Student: The target is a DUF2336 domain-containing protein from Enterobacterales: MDTTIASPLLIDQNLPLDKLLRSASAADLAALADIITDTGRGRVSLADATKKIILQKKRQNSLYTIAPVLSAEICAFGGNTVMNVFRQKKSLAYSVVALDVAKRLGAKVGKAAEIVEIEREIIKKILTNSLKNIKEDEVGALLDINKLNVDREQVNRLLRQGKTEDAASLLIHSCGPYAVSRMLNASQPTALNMVVKAGLPVFGKAIASRAPVLLNPVTAVISTAWMTYELSGPAYRVTVPAVIRVASIRLANIQLQTDQFRSELTKCL

The starting nanobody, numbered sequentially like the target, is: QVQLVESGGGLVQAEGSLRLSCLVSGDLFRISTLGWYRQAPGKQREFVARITSSGTTEYADSVRGRFTISKDNSKKTLYLQMGSLQPEDTAVYYCRLLLWNIYWGQGTQVTVSS

Here is the predicted structure of the unmutated complex.
């Protein structure tokens, strides 16, 4: 009688991208719009009419009403450079884009992996790459600034042993993949553009030092890893940040629905 | 805390049947995707079957038609009914819960003798 005692939302971890984006927060959708439109400047592969619609809905805090438009642009950037194969289903098209990102980054993803698994492996790989050159005193600062709750001695021990992927896995397990995804998103090059416009000092390449969180040199190391490792080509400058933001949106949706389920369960019992 | 405990493994003759169980603690069972994976000696862990929170199932090609995944939400128990077992099915079988995190059980050994 499980289906008769509750009306809690059953969680669909495989929501098609357009349905997922319709459920996203205004802040997350605004960040995606900035990625797609290059902070409003436009992109060669983005039609001017589409840019104008996105910017209008962003100003109105109504981007959710054009979730299919945002979804189509994400899939077009990733799909056009990697795949010329026609797809019959939207979720399969986005999952192919996400899988290509995972493979480009060298993440190991099983044949039967679900989209949430692909996204988690991408998060883990980017975090692992970011930790390869981090110093122990920078680890503490990173954890403090991002309010990540983890056994710091265990993290440092793994890093000293060269077990960087294990350290990344520990962070994701202890802090949750959502908190980690938010940290990575705050360090993305597109999120950094506003700092550069304000004339703040940067170290390394200008793209790497643009967000307010990049006033911290540790965050700049993470942003540089975004730019110097396995991210190459114009499409991946859009597609990788977009996939990480989508991953964060999916994790937030799962968390929200889990909280609703727990609330409804408590009320019935 | 989520914990997964597999049981029901053992030695069985070829063409025989076995039912695996996975008891899941905590409140995430009903809303999670649950699955079975297996790892034979010297091989990578591979997908066997999964069931979503809504009851949609998927199987690896190698077990389709022979294995059936099911769950009982009231008992918080995931099942794998394995039929027509072959020596190639010999492996440690792992229960998995997928939601925002991935949780694994300790595994249960299944050995199929000829």
């Amino acid at each position: 009688m499980d289906t008769t005692i509750a009306s809690p939302l059953l969680i669909d971890q495989n929501l098609p991208l357009d349905k997922l984006l319709r459920s996203a927060s205004a802040a997350d959708l605004a960040a995606l719009a900035d990625i797609i439109t290059d902070t409003g400047r436009g992109r060669v592969s983005l039609a001017d009419a589409t840019k104008k619609i996105i910017l209008q809905k962003k100003r109105q805090n109504s981007l959710y009403t054009i979730a299919p438009v945002l979804s189509a642009e994400i899939c077009a950037f990733g799909g056009n450079t990697v795949m010329n194969v026609f797809r019959q289903k939207k979720s399969l098209a986005y999952s192919v884009v996400a899988l290509d990102v995972a493979k480009r980054l060298g993440a190991k993803v099983g044949k039967a992996a679900e989209i949430v698994e692909i996204e988690r492996e991408i998060i883990k790989k980017i975090l692992t790459n970011s930790l390869k050159n981090i110093k122990e005193d920078e680890v503490g600062a990173l954890l403090d600034i991002n309010k990540l709750n983890v056994d710091r001695e265990q993290v440092n021990r793994l890093l000293r042993q060269g077990k960087t992927e294990d350290a990344a896995s520990l962070l994701i397990h202890s802090c949750g993949p959502y908190a980690v995804s938010r940290m990575l998103n705050a360090s993305q090059p597109t999120a950094l553009n506003m700092v550069v416009k304000a004339g703040l000092p940067v170290f390394g390449k200008a793209i790497a030092s643009r967000a307010p969180v990049l006033l911290n040199p540790v965050t700049a190391v993470i942003s540089t890893a975004w730019m110097t490792y396995e991210l190459s080509g114009p499409a991946y400058r859009v597609t990788v940040p977009a996939v990480i933001r989508v991953a964060s949106i999916r994790l937030a949706n799962i968390q929200l629905q889990t909280d609703q389920f727990r609330s409804e369960l408590t009320k019935c019992l | 805390q989520v914990q997964l405990v597999e049981s029901g493994g053992g030695l069985v003759q070829a063409e025989g049947s076995l039912r695996l169980s996975c008891l899941v603690s905590g409140d995430l069972f009903r809303i999670s995707t649950l699955g079975w994976y297996r790892q034979a000696p010297g091989k990578q862990r591979e997908f066997v079957a999964r069931i979503t929170s809504s009851g949609t199932t998927e199987y690896a090609d190698s077990v389709r038609g022979r294995f059936t995944i099911s769950k009982d939400n009231s008992k918080k128990t995931l099942y794998l009914q394995m039929g027509s077992l072959q020596p190639e099915d010999t492996a440690v079988y792992y229960c998995r819960l997928l939601l925002w995190n991935i949780y694994w059980g300790q595994g249960t050994q299944v050995t199929v003798s000829s």

Tutor: All structures and binding effects here are computed, and would take experiments to confirm.

Student: The first design changes the binder's Leu98 to Arg. In CDR3, the leucine lies against the target's Glu114, Val116 and Glu117, and its backbone hydrogen-bonds to Gln13. What happens?

Tutor: The edit is predicted to diminish binding sharply, and no reliable bound arrangement emerges. Despite the nearby glutamates, this spot probably needs a compact nonpolar side chain against Val116. The starting sequence remains the working design.

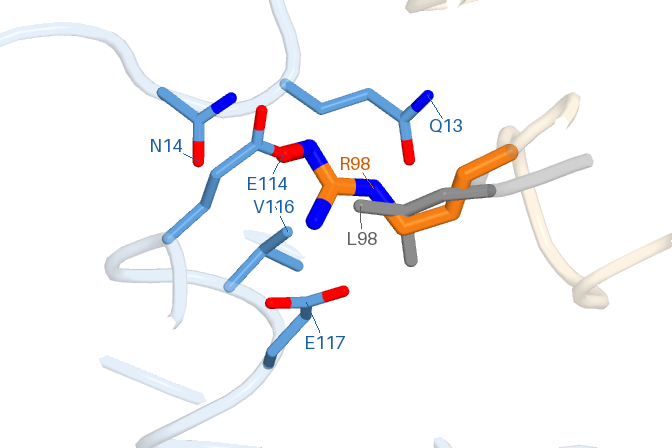
Leu98 to Arg near the target's Gln13, Glu114, Val116 and Glu117, with the old side chain gray, the new one orange and target residues blue. Here and below, any dashes link polar atoms that lie close in one sampled model; some don't hold up in repeat predictions, and the text doesn't count them.

Student: What about Thr52 to Arg, in CDR2? The threonine makes no consistent contact with the target.

Tutor: This is predicted to boost binding. Arg52 forms a salt bridge with the target's Glu114, a loop residue already paired with the binder's Arg50. The long, positive side chain likely reaches a charge that threonine could not. Arg52 joins the working design.

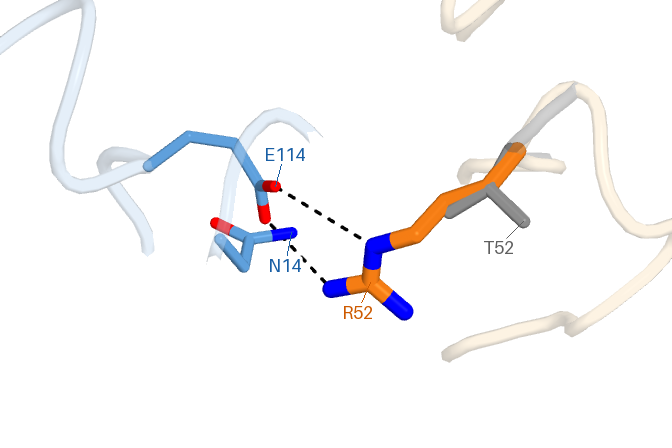
Thr52 to Arg beside the target's Asn14 and Glu114.

Student: And Tyr103 to Lys? This CDR3 tyrosine only grazes the target's His173.

Tutor: Lysine is predicted to diminish binding greatly, leaving the nanobody's placement uncertain. So light a contact hardly explains that, though the ring may help support CDR3. Tyr103 stays.

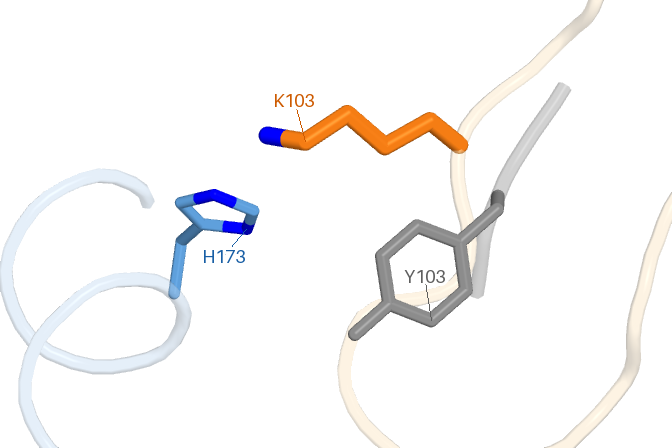
Tyr103 to Lys, overlaid on the earlier design's pose, with the target's His173.

Student: Suppose we change Arg52 to Tyr, where the arginine pairs with the target's Glu114.

Tutor: That is predicted to diminish binding steeply. Tyrosine merely brushes the target's Asn14 and Glu114. A neutral ring cannot supply the salt bridge, and its bulk may fit poorly here, so we keep Arg52.

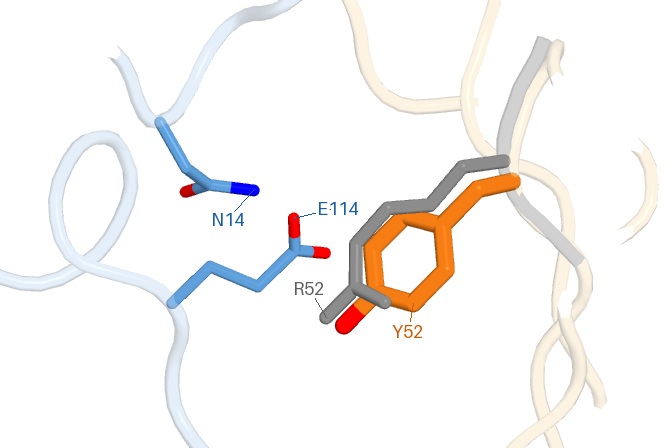
Arg52 to Tyr near the target's Asn14 and Glu114.

Student: In CDR1, Ile31 nestles against the target's Ile11, Thr258 and Phe261. How does Ile31 to Tyr fare?

Tutor: Predicted binding is about unchanged. Tyrosine keeps Ile11 and Phe261 but trades Thr258 for Leu265, while the binder's Trp100 gains contact with the target's Gln255. The gains and the loss seem to balance on this largely nonpolar patch. The working design retains Ile31.

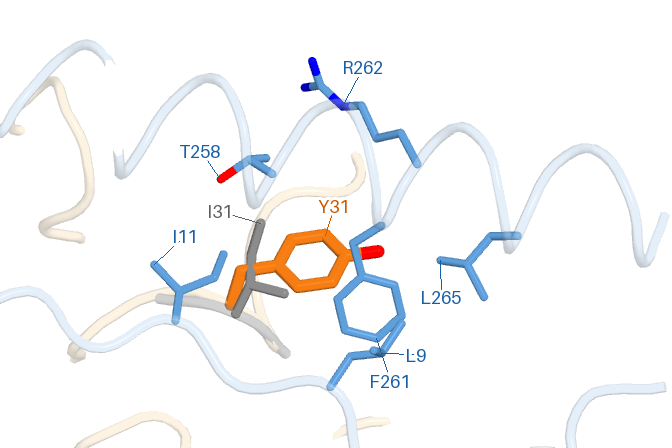
Ile31 to Tyr among the target's Ile11, Thr258, Phe261 and Leu265.

Student: Then Ile31 to Phe, starting from those same isoleucine contacts?

Tutor: Phenylalanine is predicted to diminish binding. It still meets the target's Ile11, Thr258 and Phe261, so the contacts don't explain the drop, or why tyrosine does better. Being hydrophobic appears not to be enough, and Ile31 remains.

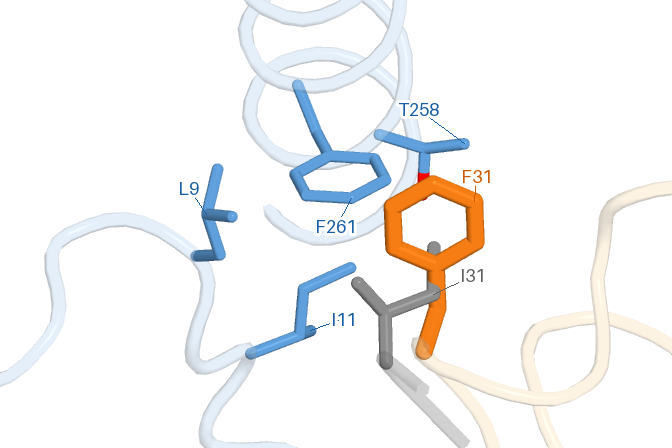
Ile31 to Phe with the target's Ile11, Thr258 and Phe261.

Student: Ser53, in CDR2, hydrogen-bonds to the backbone of the target's Ile11. What does Ser53 to His do?

Tutor: It is predicted to diminish binding. Histidine rests against the target's Pro8, and the hydrogen bond disappears. A small hydroxyl can approach a loop's backbone closely, which the ring probably cannot. We hold on to Ser53.

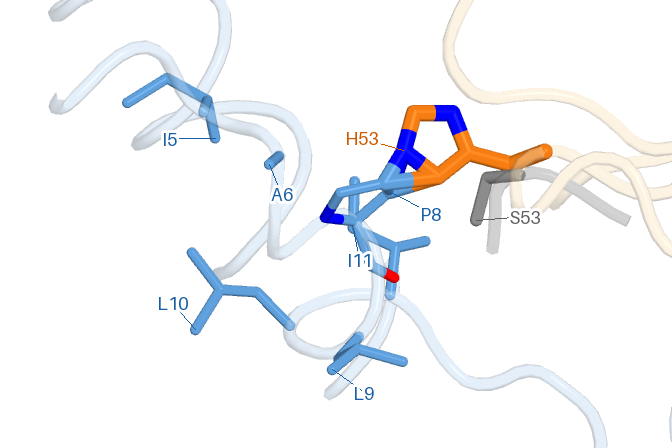
Ser53 to His beside the target's Pro8 and Ile11.

Student: How about Leu28 to Tyr? That CDR1 leucine has only glancing contact with the target's Thr258 and Arg262.

Tutor: This edit is predicted to diminish binding. Yet tyrosine lies against both residues and hydrogen-bonds to Arg262, and the binder's Asp27 picks up the target's Leu265. Those contacts don't account for the result; perhaps making them strains CDR1. Leu28 is kept.

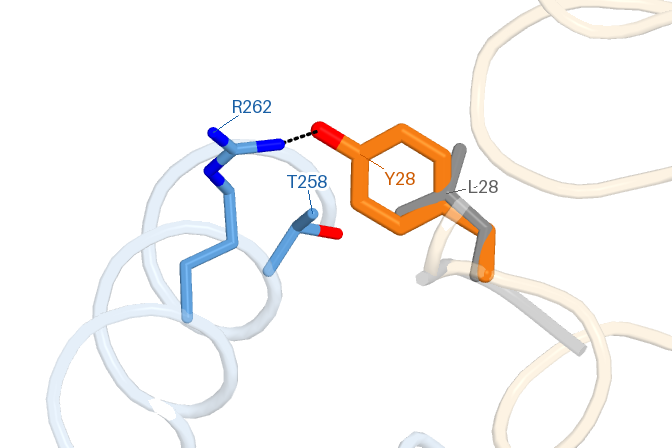
Leu28 to Tyr with the target's Thr258 and Arg262.

Student: Also in CDR1, Ser32 just skims the target's Gln13. What comes of Ser32 to Thr?

Tutor: The added methyl group is predicted to diminish binding severely. Threonine skims Gln13 much as serine does, so the contacts offer no explanation. Its branch might crowd the binder's own loop. Serine stays.

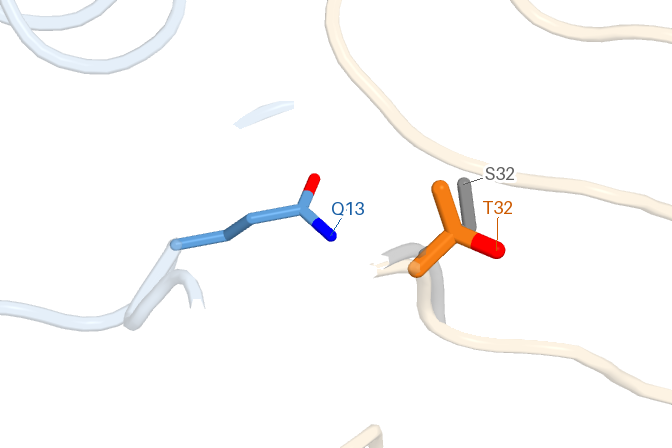
Ser32 to Thr next to the target's Gln13.

Student: In the working design, CDR3's Leu99 sits against the target's Ile11, Gln13 and Ile254. What if we make it Leu99 to Pro?

Tutor: Proline is predicted to diminish binding drastically, and the model finds no convincing complex. It lacks leucine's nonpolar reach, has no backbone NH and restricts the loop's shape, any of which could unsettle CDR3. Leu99 remains.

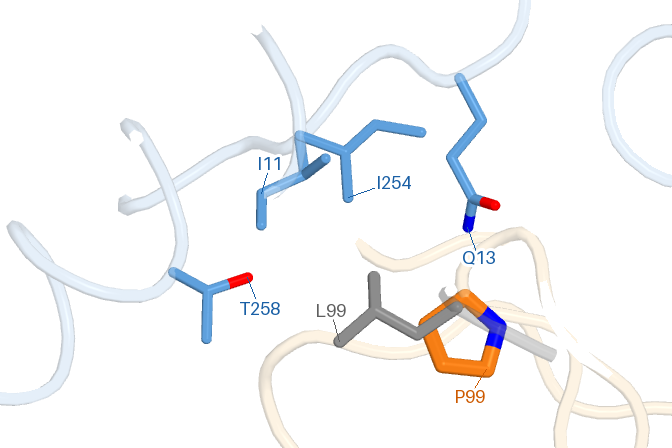
Leu99 to Pro, overlaid on the earlier design's pose, with the target's Ile11, Gln13 and Ile254.

Student: Its neighbor Trp100 now touches the target's Pro177 and Thr258, with a backbone hydrogen bond to Arg120. What about Trp100 to Ala?

Tutor: Alanine is predicted to boost binding. It tucks against the target's Ile254, and its backbone bonds to Gln13 instead. Elsewhere, the binder's Thr33 loses its hydrogen bond to Gln13, and Leu98 loses contact with the target's Glu114. Removing the large ring may let CDR3 settle into a better fit that outweighs those losses. The working design now carries Arg52 and Ala100.

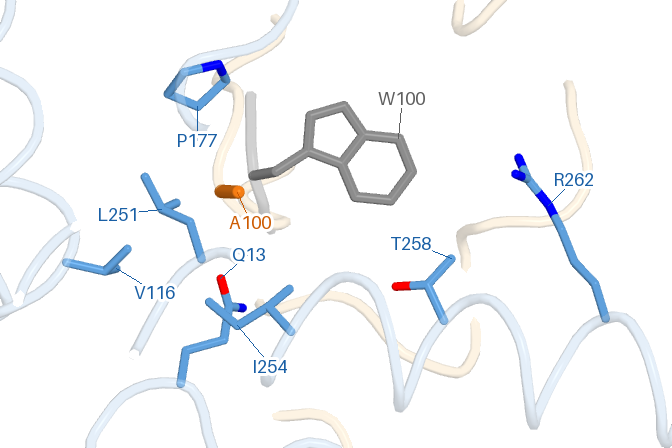
Trp100 to Ala among the target's Gln13, Pro177, Ile254 and Thr258.

Student: On that background, what does Arg52 to Ser do? The arginine still has its salt bridge to the target's Glu114.

Tutor: Shortening it is predicted to diminish binding. Serine has no lasting contact with the target. Threonine, tyrosine and serine all fall short of arginine here, which suggests that a positive charge within reach of Glu114 is what counts. Arg52 stays.

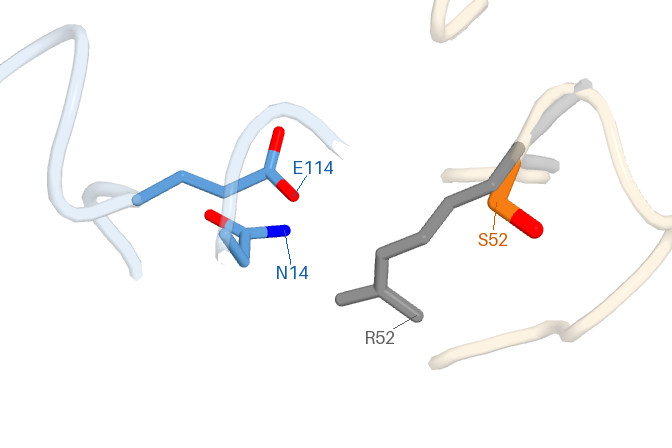
Arg52 to Ser near the target's Asn14 and Glu114.

Student: And Ile31 to Arg, where isoleucine meets the target's Ile11, Thr258 and Phe261?

Tutor: Arginine is predicted to diminish binding heavily. It keeps Ile11 and hydrogen-bonds to the backbone of the target's Gln257, but gives up Thr258 and Phe261. Isoleucine, tyrosine and phenylalanine all touch Phe261 and all do better, so charge probably suits this patch poorly. Ile31 is retained.

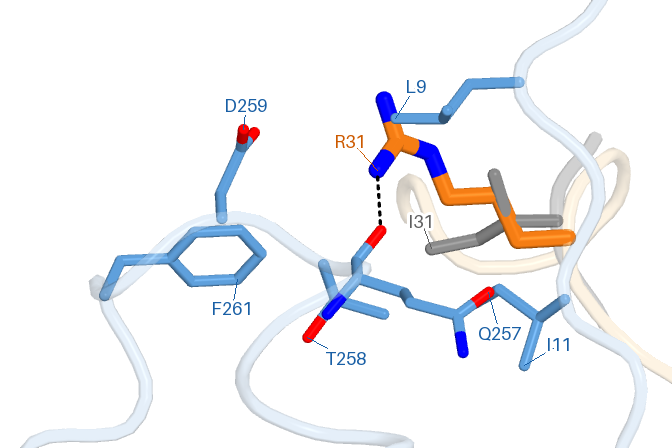
Ile31 to Arg with the target's Ile11, Gln257, Thr258 and Phe261.

Student: Tyr103 now rests against the target's His173. How does Tyr103 to Gln turn out?

Tutor: Like lysine, it is predicted to diminish binding greatly, with no dependable placement on the target. Glutamine is neutral, so lysine's charge seems unlikely to be the whole problem. Both lack the ring, which may brace CDR3 as well as meet His173. We keep Tyr103.

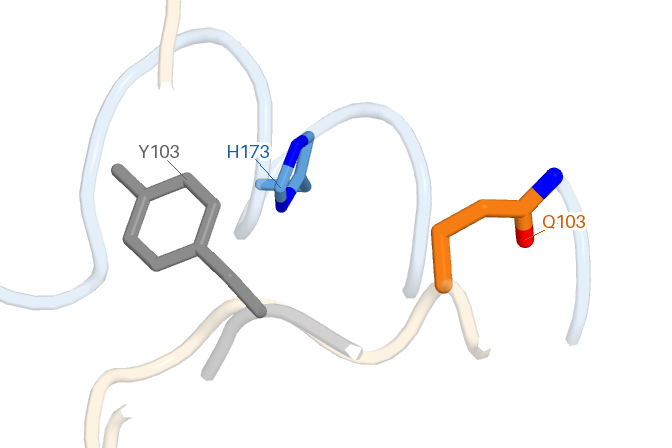
Tyr103 to Gln, overlaid on the earlier design's pose, with the target's His173.

Student: What about Ile102 to Gln? This CDR3 isoleucine leans on the target's Arg120.

Tutor: The edit is predicted to diminish binding sharply, and no well-defined complex results. Arginine has a nonpolar stem beneath its charged tip, which isoleucine may cover better than a polar amide can. Ile102 stays.

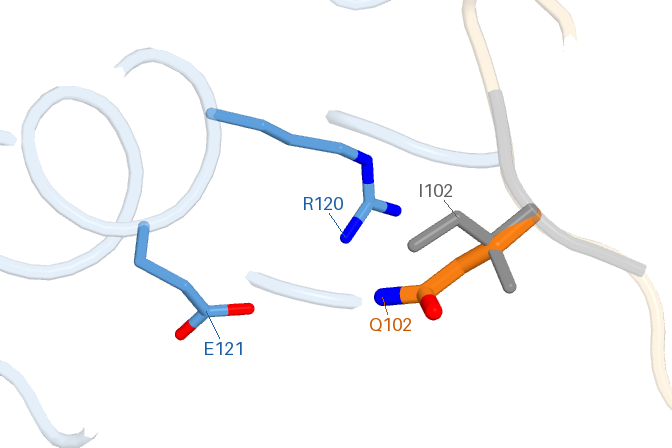
Ile102 to Gln, overlaid on the earlier design's pose, with the target's Arg120 and Glu121.

Student: Which design is best overall?

Tutor: The one combining Thr52 to Arg with Trp100 to Ala. Together they are predicted to boost binding greatly over the start, and the interface is modelled with confidence.

Its sequence is: QVQLVESGGGLVQAEGSLRLSCLVSGDLFRISTLGWYRQAPGKQREFVARIRSSGTTEYADSVRGRFTISKDNSKKTLYLQMGSLQPEDTAVYYCRLLLANIYWGQGTQVTVSS

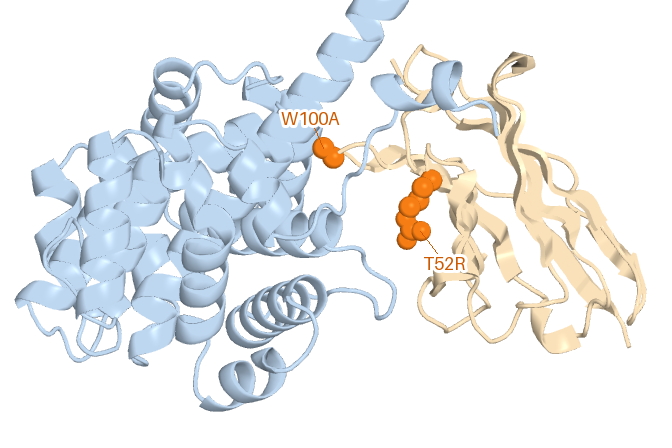
The final complex, with the target pale blue, the binder pale orange and the side chains that differ from the start as orange spheres.

Student: So what does this target want from a binder?

Tutor: The predictions favor positive side chains facing its glutamates, with the binder's Arg50 and Arg52 at Glu114, and Arg96 at Glu117. The binder's Asp27 offers the opposite charge to the target's Arg262.

They also favor branched nonpolar residues on the binder: Ile31 against the target's Ile11, Thr258 and Phe261, Leu98 against Val116 and Glu117, Leu99 against Ile11 and Ile254, and Ile102 along Arg120. Tyrosine is tolerated at 31, and is preferred at 103, beside the target's His173.

Small residues suit other binder positions. Ser53 bonds to the backbone of the target's Ile11, Ser32 does far better than threonine, and Ala100 fits against the target's Ile254. The backbones of Leu98 and Ala100 bond to the target's Gln13, while Asn101 bonds to its Arg120 and the backbone of His173.

On the binder, the predictions argue against arginine at 31 or 98, proline at 99, glutamine at 102, and losing the ring at 103 or the charge at 52. They also disfavor the added bulk of tyrosine at 28, phenylalanine at 31 and histidine at 53, even where it brings new contacts.